# Substitutions in a minibinder against a turtle C-type lectin domain-containing protein

The target was a C-type lectin domain-containing protein from Testudines.

Target sequence: MGPVAYFSLCLLGCLIFNPSLAGVQAVSCPGCWLPFHDSCYQYVPQEKNWLEAEAHCQQHWPGAHLASFHSAEENNILANYMKWSLTKNSPVWIGLSDPDHNQTWRWSDESPFSFRAWEKGQPNNKEENEHCTVLFLITDFQKWHDFPCEDRFPFICQRKP

Starting binder sequence: MSTLERLRRRYPGFVVYEVPISDKIVEHLKKYSVRYERDGDAYTFYFSPDVFVFYYEGKAYIAGRRANISGYSYAFNLYRYFKENQ

The two are predicted to dock like this:
């Protein structure tokens, strides 16, 4: 084991004990937050209605909101994250809502709404009482369903690093 | 008497939806229910005290307790899922 191997072990030690270097590729997310591209995500197991869940994200972490989804890749990563993170079987709140009750869906973080992962035929099934959105567990969390905003579910917060 | 009529009579406090669907749904229901029971070729999947699905002879019967809005909405959303995945 020559000088090259000794030198490599020293560099590895710096990477292991330097969290900023370990986090460079994945944005600098807080400890238990899942990094993906330039965002951080956190499953919150506490069951809250949609408005309470949005407020929880904002109050606990500056700039955080219920999660928004902008690509099939992001949706799939978060669906898998839910399958591994859940402590009980439940739908999971995301940041999409219809606050004016007129079928105008918006992300709570005000990001553009264009990517869609509604279950086939949704939200074409109008219910006057379903104005908030979950990842629905029976779809392996891959598809969105509208639910009454008053229902209490766990949720996903999202923030920038 | 039809299975649907029997369920509605046995569970008068529940709304019951009937959806034809193949037995491929059974593995999803086992995975995501809290518990299930099997009696011959019939299954009953429990999602809560207010929500269950009975599966028999190529049909799902989704039941939600009428007086509990969260149970009713959950059952309705299971029905929407089954309708779109027949």
């Amino acid at each position: 084991m020559g000088p090259v191997a000794y030198f490599s072990l020293c560099l590895l030690g710096c990477l292991i004990f330097n969290p900023s270097l370990a986090g460079v590729q994945a944005v600098s997310c807080p400890g238990c937050w899942l990094p993906f591209h330039d965002s951080c995500y956190q499953y919150v197991p506490q069951e809250k209605n949609w408005l309470e869940a949005e407020a929880h994200c904002q109050q606990h972490w500056p700039g955080a909101h219920l999660a928004s989804f902008h690509s099939a890749e992001e949706n799939n990563i978060l669906a898998n994250y839910m399958k591994w993170s859940l402590t009980k079987n439940s739908p999971v709140w995301i940041g999409l809502s219809d606050p004016d009750h007129n079928q105008t869906w918006r992300w709570s973080d005000e990001s553009p709404f264009s990517f869609r992962a509604w279950e086939k035929g949704q939200p074409n099934n109008k219910e006057e009482n379903e104005h908030c959105t979950v990842l629905f567990l029976i779809t392996d969390f891959q598809k969105w369903h509208d639910f009454p905003c008053e229902d209490r579910f766990p949720f996903i917060c999202q923030r920038k690093p | 008497m039809s299975t649907l009529e029997r369920l509605r009579r046995r569970y008068p406090g529940f709304v019951v939806y009937e959806v034809p669907i193949s037995d491929k749904i059974v593995e999803h229901l086992k995975k995501y229910s809290v518990r299930y029971e099997r009696d011959g070729d019939a299954y009953t999947f429990y999602f809560s005290p207010d929500v269950f699905v009975f599966y028999y002879e190529g049909k799902a019967y989704i039941a939600g307790r009428r007086a509990n809005i969260s149970g009713y909405s959950y059952a309705f959303n299971l029905y929407r899922y089954f309708k779109e995945n027949q």

All structures and binding changes here were computed, not measured in the lab.

## Glu84→Asn

When Glu84→Asn was introduced into the starting binder, predicted binding improved greatly. In the binder's third helix, Glu84 had simply rested against target Lys120. Asparagine kept that contact and added hydrogen bonds to target Glu119 and the backbone of Lys120. A short, neutral amide probably suited this loop better than an acid near another acid. This mutant became the working design.

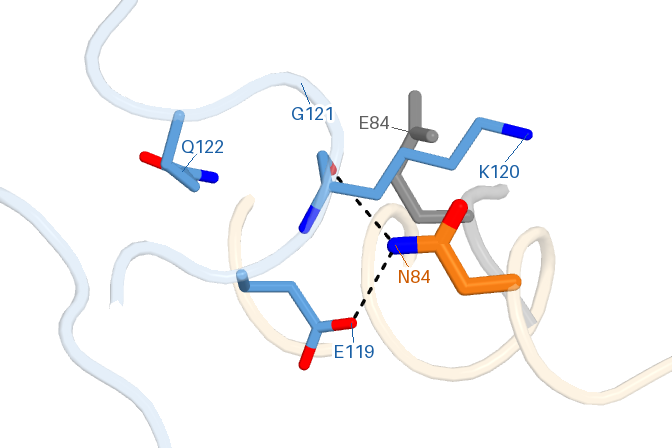
Glu84→Asn beside target Glu119, Lys120, Gly121 and Gln122, with the old side chain gray, the new one orange and target residues blue. Here and below, any dashes link polar atoms that lie close in one sampled model; some don't hold up in repeat predictions, and the text doesn't count them.

## Lys31→His/Asn77→His

Compared with the working design, Lys31→His/Asn77→His was predicted to enhance affinity. In the second helix, position 31 traded a salt bridge with target Asp140 and a backbone hydrogen bond to target Asn89 for packing against target Trp84 and Lys88. In the third helix, His77 kept asparagine's contacts with target Gln122, Phe136, His145 and Phe147, adding hydrogen bonds to Glu130 and the Asp146 backbone. Either substitution could have supplied the gain, and both were carried forward.

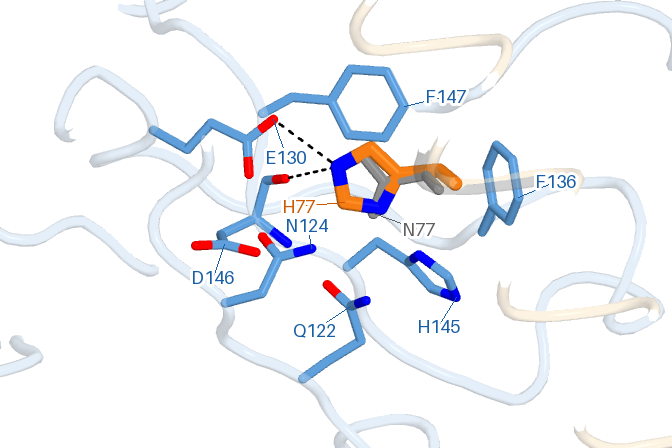
Asn77→His among target Gln122, Glu130, Phe136, His145, Asp146 and Phe147.

## His77→Phe

With His77→Phe, modelled binding came out far weaker than for the working design. The mutant could not be placed reliably on the target. Phenylalanine offers a ring but none of histidine's side-chain hydrogen bonds, so it probably left target Gln122, Glu130 and His145 without a polar partner. His77 stayed.

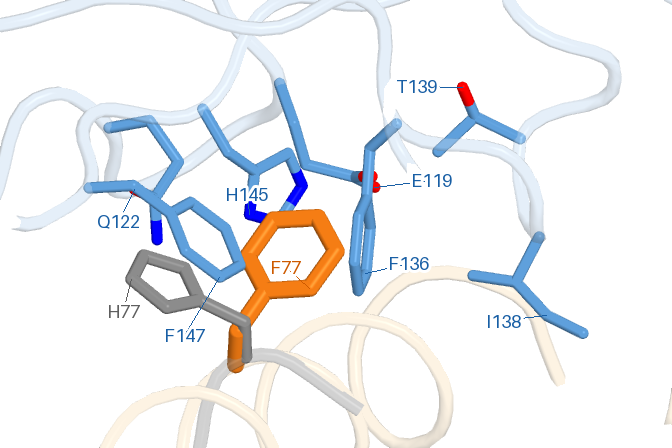
His77→Phe laid onto the working design's pose, near target Gln122, Phe136, His145 and Phe147.

## Phe76→Leu/Leu78→Arg

Phe76→Leu/Leu78→Arg pushed predicted binding sharply downward, leaving no trustworthy model of the complex. In the third helix, Phe76 had leaned on target Lys126, and Leu78 on target Phe136 and Ile138. Putting a charge against that hydrophobic pair seemed the likelier problem, though losing the ring at position 76 may also have mattered. Neither substitution was kept.

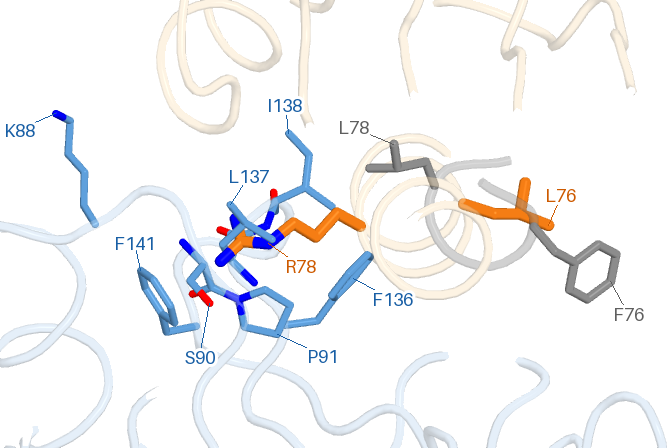
Phe76→Leu/Leu78→Arg overlaid on the working design's pose, with target Pro91, Phe136, Leu137 and Ile138.

## Leu29→Val

The computed consequence of Leu29→Val for complex formation was essentially nil. This second-helix residue only grazed target Ile138 with either side chain, so shortening it presumably cost little. Some contacts shifted elsewhere, and the working design kept leucine.

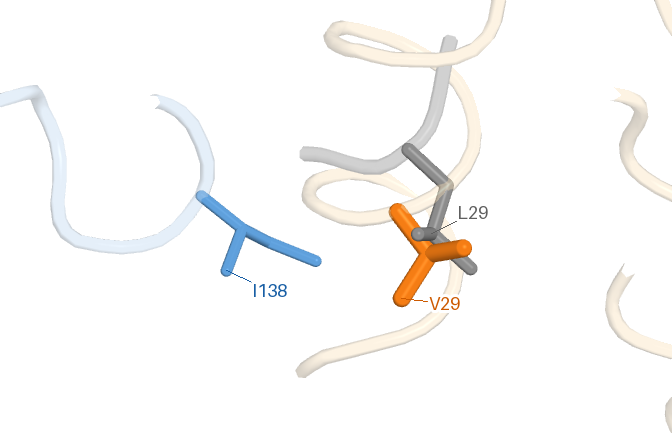
Leu29→Val next to target Ile138.

## Tyr74→Arg/Arg80→Phe

For the modelled complex, Tyr74→Arg/Arg80→Phe was a strongly affinity-reducing change, and no dependable binding arrangement emerged. In the third helix, Tyr74 had covered target Pro91, Phe136, Leu137 and Phe147, while Arg80 only brushed the target loop from Lys120 to Gln122. That contrast suggested the lost tyrosine mattered more, without proving it. The pair was dropped.

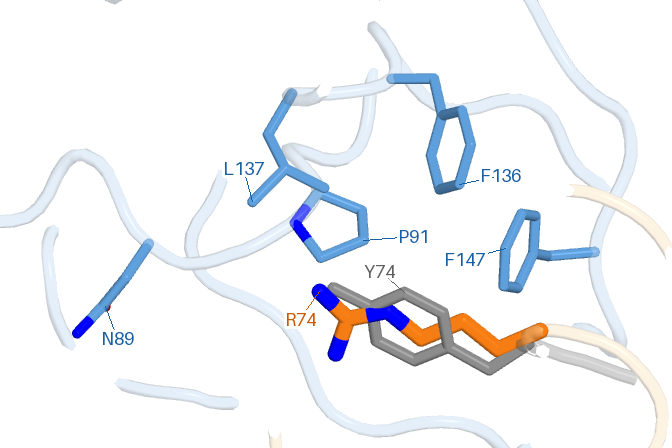
Tyr74→Arg laid onto the working design's pose, facing target Pro91, Phe136, Leu137 and Phe147.

## Ile69→Val/Leu78→Lys

Once Ile69→Val/Leu78→Lys was introduced, predicted binding weakened severely, and the binder's position became uncertain. Ile69, in the third helix, had scarcely reached target Asn129, so trimming it looked mild. Lysine at position 78, however, brought a charge to where leucine had met target Phe136 and Ile138. The working design was unchanged.

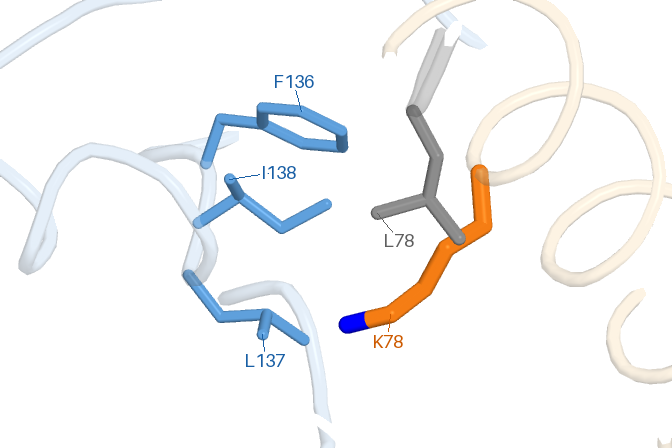
Leu78→Lys with target Phe136, Leu137 and Ile138.

## Ile69→Val

Ile69→Val alone was predicted to roughly preserve the working design's affinity. The glancing contact with target Asn129 gave way to packing against target Pro148. Valine was not carried forward, but its harmlessness pointed to Leu78→Lys as the cause of the previous mutant's loss.

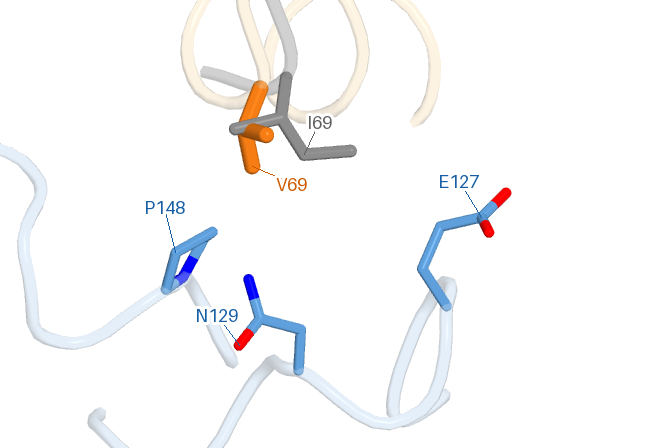
Ile69→Val near target Glu127, Asn129 and Pro148.

## Phe76→Tyr/His77→Gln

With Phe76→Tyr/His77→Gln, computed binding came out much weaker than for the working design. Tyrosine added a hydroxyl to the ring beside target Lys126, while glutamine replaced the histidine bonded to target Gln122, Glu130 and His145. Glutamine is polar too, but its flexible chain may have fitted poorly. With no reliable structure, the cause remained open, and both substitutions were discarded.

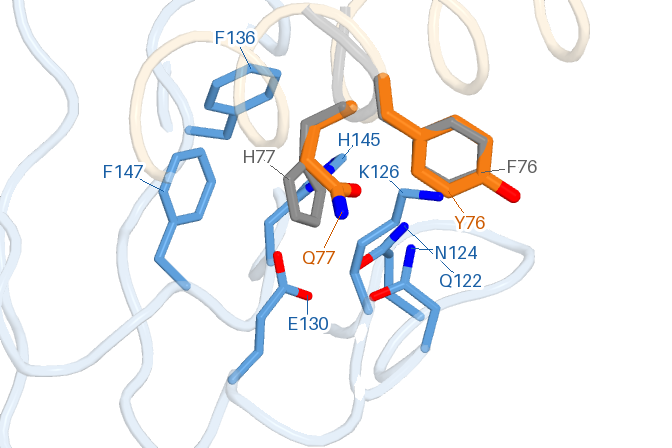
Phe76→Tyr/His77→Gln overlaid on the working design's pose, with target Gln122, Lys126, Glu130 and His145.

## Val34→Asp

Basically, Val34→Asp pushed predicted binding downward. Val34, on the binder's second strand, had sat against target Asn89, whereas aspartate found no lasting partner. Binder residues 31 to 33 gained backbone hydrogen bonds to that asparagine, but binder His28 and His31 lost packing against target Ile138 and Lys88, respectively. These mixed shifts did not clearly explain the loss. Valine stayed.

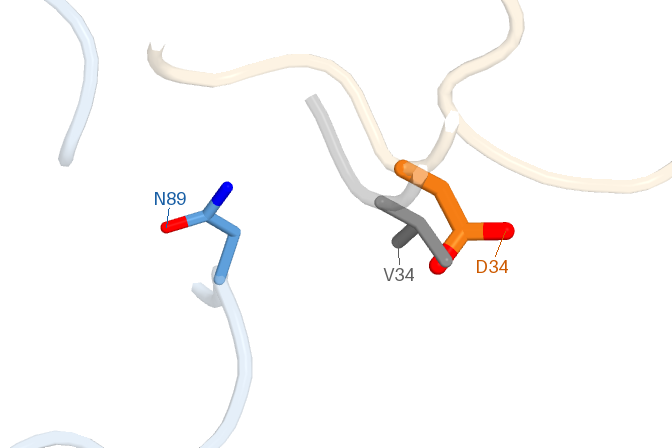
Val34→Asp beside target Asn89.

## Asn84→Glu

For Asn84→Glu, the predicted consequence was a loss in binding. Restoring the starting glutamate made a salt bridge with target Lys120 but removed this position's hydrogen bonds to target Glu119 and the Lys120 backbone. The charge pair was apparently worth less than the amide's bonds, in agreement with the first mutant. Asn84 was retained.

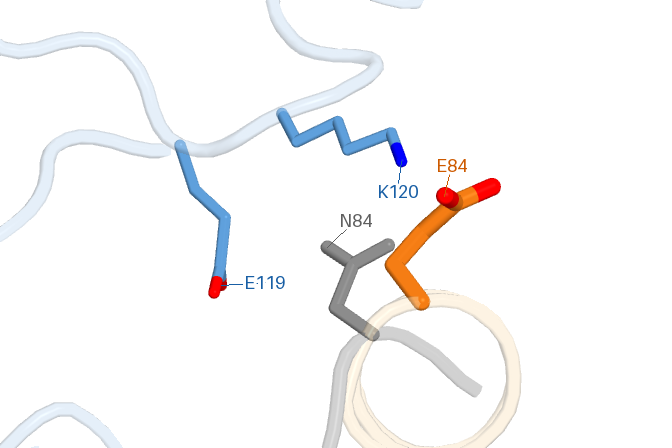
Asn84→Glu with target Glu119 and Lys120.

## His28→Lys

In the modelled complex, His28→Lys was a roughly affinity-neutral change. Both side chains at this second-helix position lay against target Ile138 and bonded to its backbone. Lysine added a salt bridge with target Asp140, but other contacts slipped, including the bond from binder Asn84 to target Glu119, perhaps cancelling any benefit. The working design kept His28.

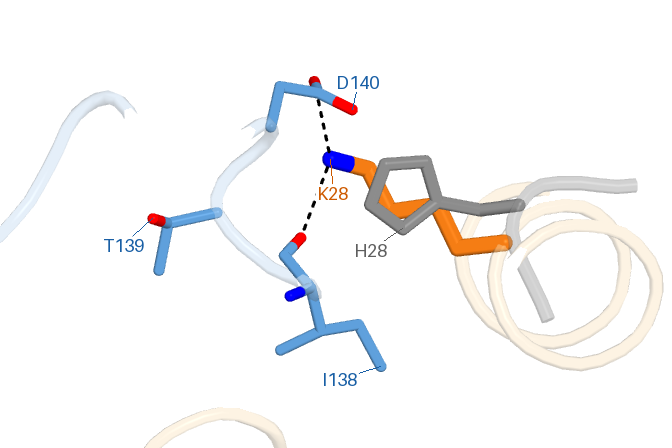
His28→Lys alongside target Ile138, Thr139 and Asp140.

## Tyr32→Ile/Ser70→Asn

When Tyr32→Ile/Ser70→Asn was introduced, predicted binding fell steeply. In the second helix, isoleucine still touched target Leu137 and Ile138, but lost tyrosine's packing against Asp140 and Phe141 and its hydrogen bond to Asp140. In the third helix, position 70 exchanged a hydrogen bond to target Asp151 for packing there and a bond to the backbone of target Arg152. Losing tyrosine's reach was a plausible cause, though the substitutions were not tested separately. Neither was kept.

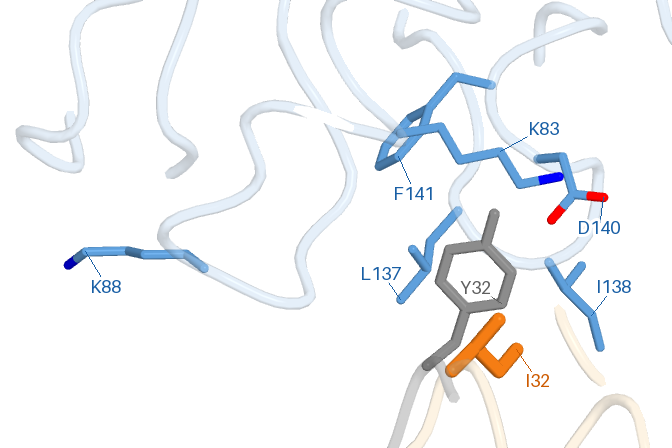
Tyr32→Ile near target Leu137, Ile138, Asp140 and Phe141.

## Tyr74→Lys

Relative to the working design, Tyr74→Lys was predicted to reduce affinity drastically, and no convincing complex formed. A flexible, charged chain was presumably a poor replacement for a ring spread across target Pro91, Phe136, Leu137 and Phe147. This single substitution supported the suspicion about arginine at the same position. Tyr74 stayed.

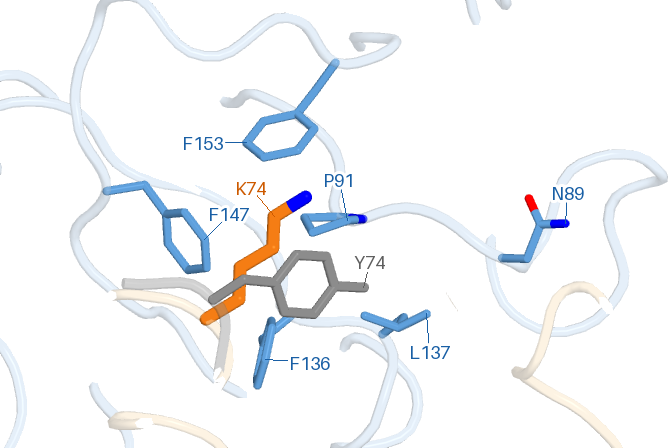
Tyr74→Lys laid onto the working design's pose, beside target Pro91, Phe136, Leu137 and Phe147.

## Phe76→Glu/His77→Arg

With Phe76→Glu/His77→Arg, expected binding came out far below that of the working design. Glutamate might have paired with target Lys126, and arginine with target Glu130, but the model was too uncertain to show contacts. Arginine may have been too long for histidine's site, or the packing of Phe76 may have been missed. The mutant was set aside.

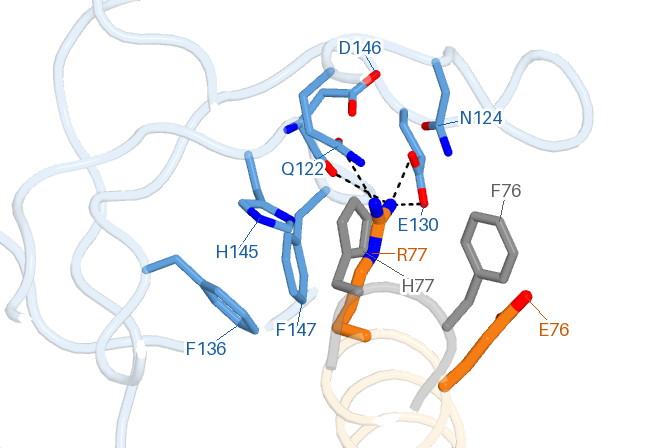
Phe76→Glu/His77→Arg with target Gln122, Glu130, Phe136, His145 and Phe147.

## Tyr72→Arg/His77→Asn

Tyr72→Arg/His77→Asn pushed predicted binding upward. In the third helix, position 72 gave up packing and a hydrogen bond with target Lys126 for a salt bridge with target Glu127. Asn77 lost histidine's contact with target Glu130 but kept the bonds to Gln122, His145 and the Asp146 backbone, along with the packing against Phe136 and Phe147.

The salt bridge was an attractive explanation, although no mutant isolated it. The return to asparagine also cautioned against crediting histidine at position 77 for the earlier gain. Both substitutions entered the working design.

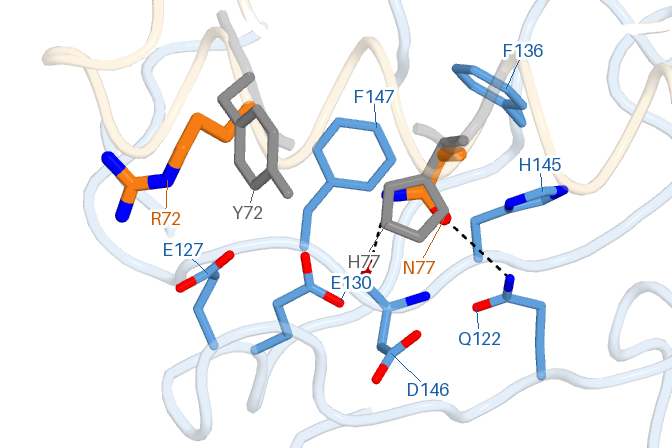
Tyr72→Arg/His77→Asn among target Gln122, Glu127, Glu130, His145 and Asp146.

## Asn77→Asp

The computed effect of Asn77→Asp on binding was a large loss. Aspartate has nearly the same shape and still bonded to target Gln122 and His145. However, it placed a negative charge near target Glu130 and lost the bond to the backbone of target Asp146. Repulsion and the missing hydrogen bond donor probably explained the drop. Asn77 stayed.

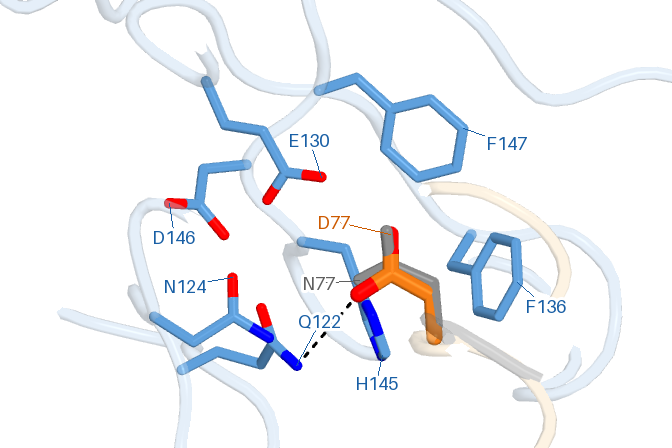
Asn77→Asp surrounded by target Gln122, Glu130, His145, Asp146 and Phe147.

## Ser33→Val/Ser73→Arg

Ser33→Val/Ser73→Arg was a heavily affinity-reducing change in the predictions, which gave no credible placement for the binder. Ser33, in a loop, had made a backbone hydrogen bond to target Asn89. Ser73, in the third helix, had nestled against target Pro148 and bonded to target Glu130. Arginine may have overfilled that space, though valine could also have contributed. Both serines stayed.

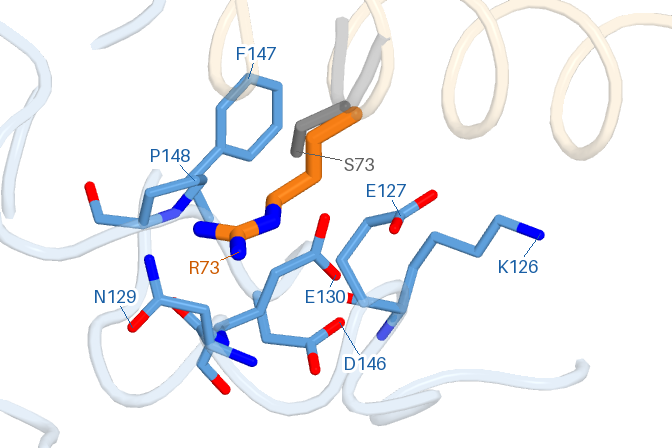
Ser73→Arg overlaid on the working design's pose, near target Glu130, Asp146, Phe147 and Pro148.

## The best design

The best design was the one produced by Tyr72→Arg/His77→Asn, and it was predicted to bind far better than the start. With position 77 back at asparagine, its net changes were Lys31→His/Tyr72→Arg/Glu84→Asn.

Final binder sequence: MSTLERLRRRYPGFVVYEVPISDKIVEHLKHYSVRYERDGDAYTFYFSPDVFVFYYEGKAYIAGRRANISGRSYAFNLYRYFKNNQ

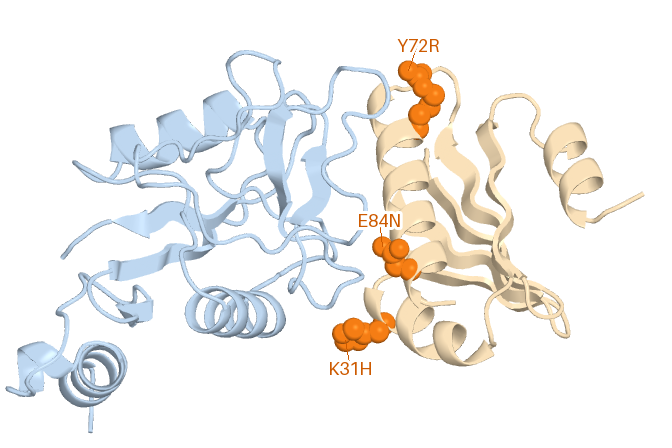
The whole final complex, with the target pale blue, the binder pale orange and the changed side chains His31, Arg72 and Asn84 as orange spheres.

## What this target wants from a binder

The predictions favored a hydrophobic center on the binder's third helix, with Tyr74 over target Pro91, Phe136 and Phe147, and Leu78 against target Phe136 and Ile138. Every mutant with lysine or arginine at either position fared far worse. From the second helix, Tyr32 extended the packing and bonded to target Asp140, though the evidence for keeping it came from a double mutant.

Around that center, the predictions favored closely fitted polar groups. The clearest case was a neutral amide at binder position 84, facing target Glu119 and Lys120. Position 77 accommodated asparagine or histidine, both compact hydrogen bond donors, while phenylalanine and aspartate were costly, as were pairs containing glutamine or arginine. Arg72 opposite target Glu127, His31 near target Asn89 and a small serine at position 73 had support only from paired substitutions.

Binder positions 28, 29 and 69 tolerated the modest changes tried, but an acid at position 34 was disfavored. An added salt bridge did not guarantee better predicted binding, and the favored designs kept charges off the hydrophobic patch and acids away from target Glu119 and Glu130.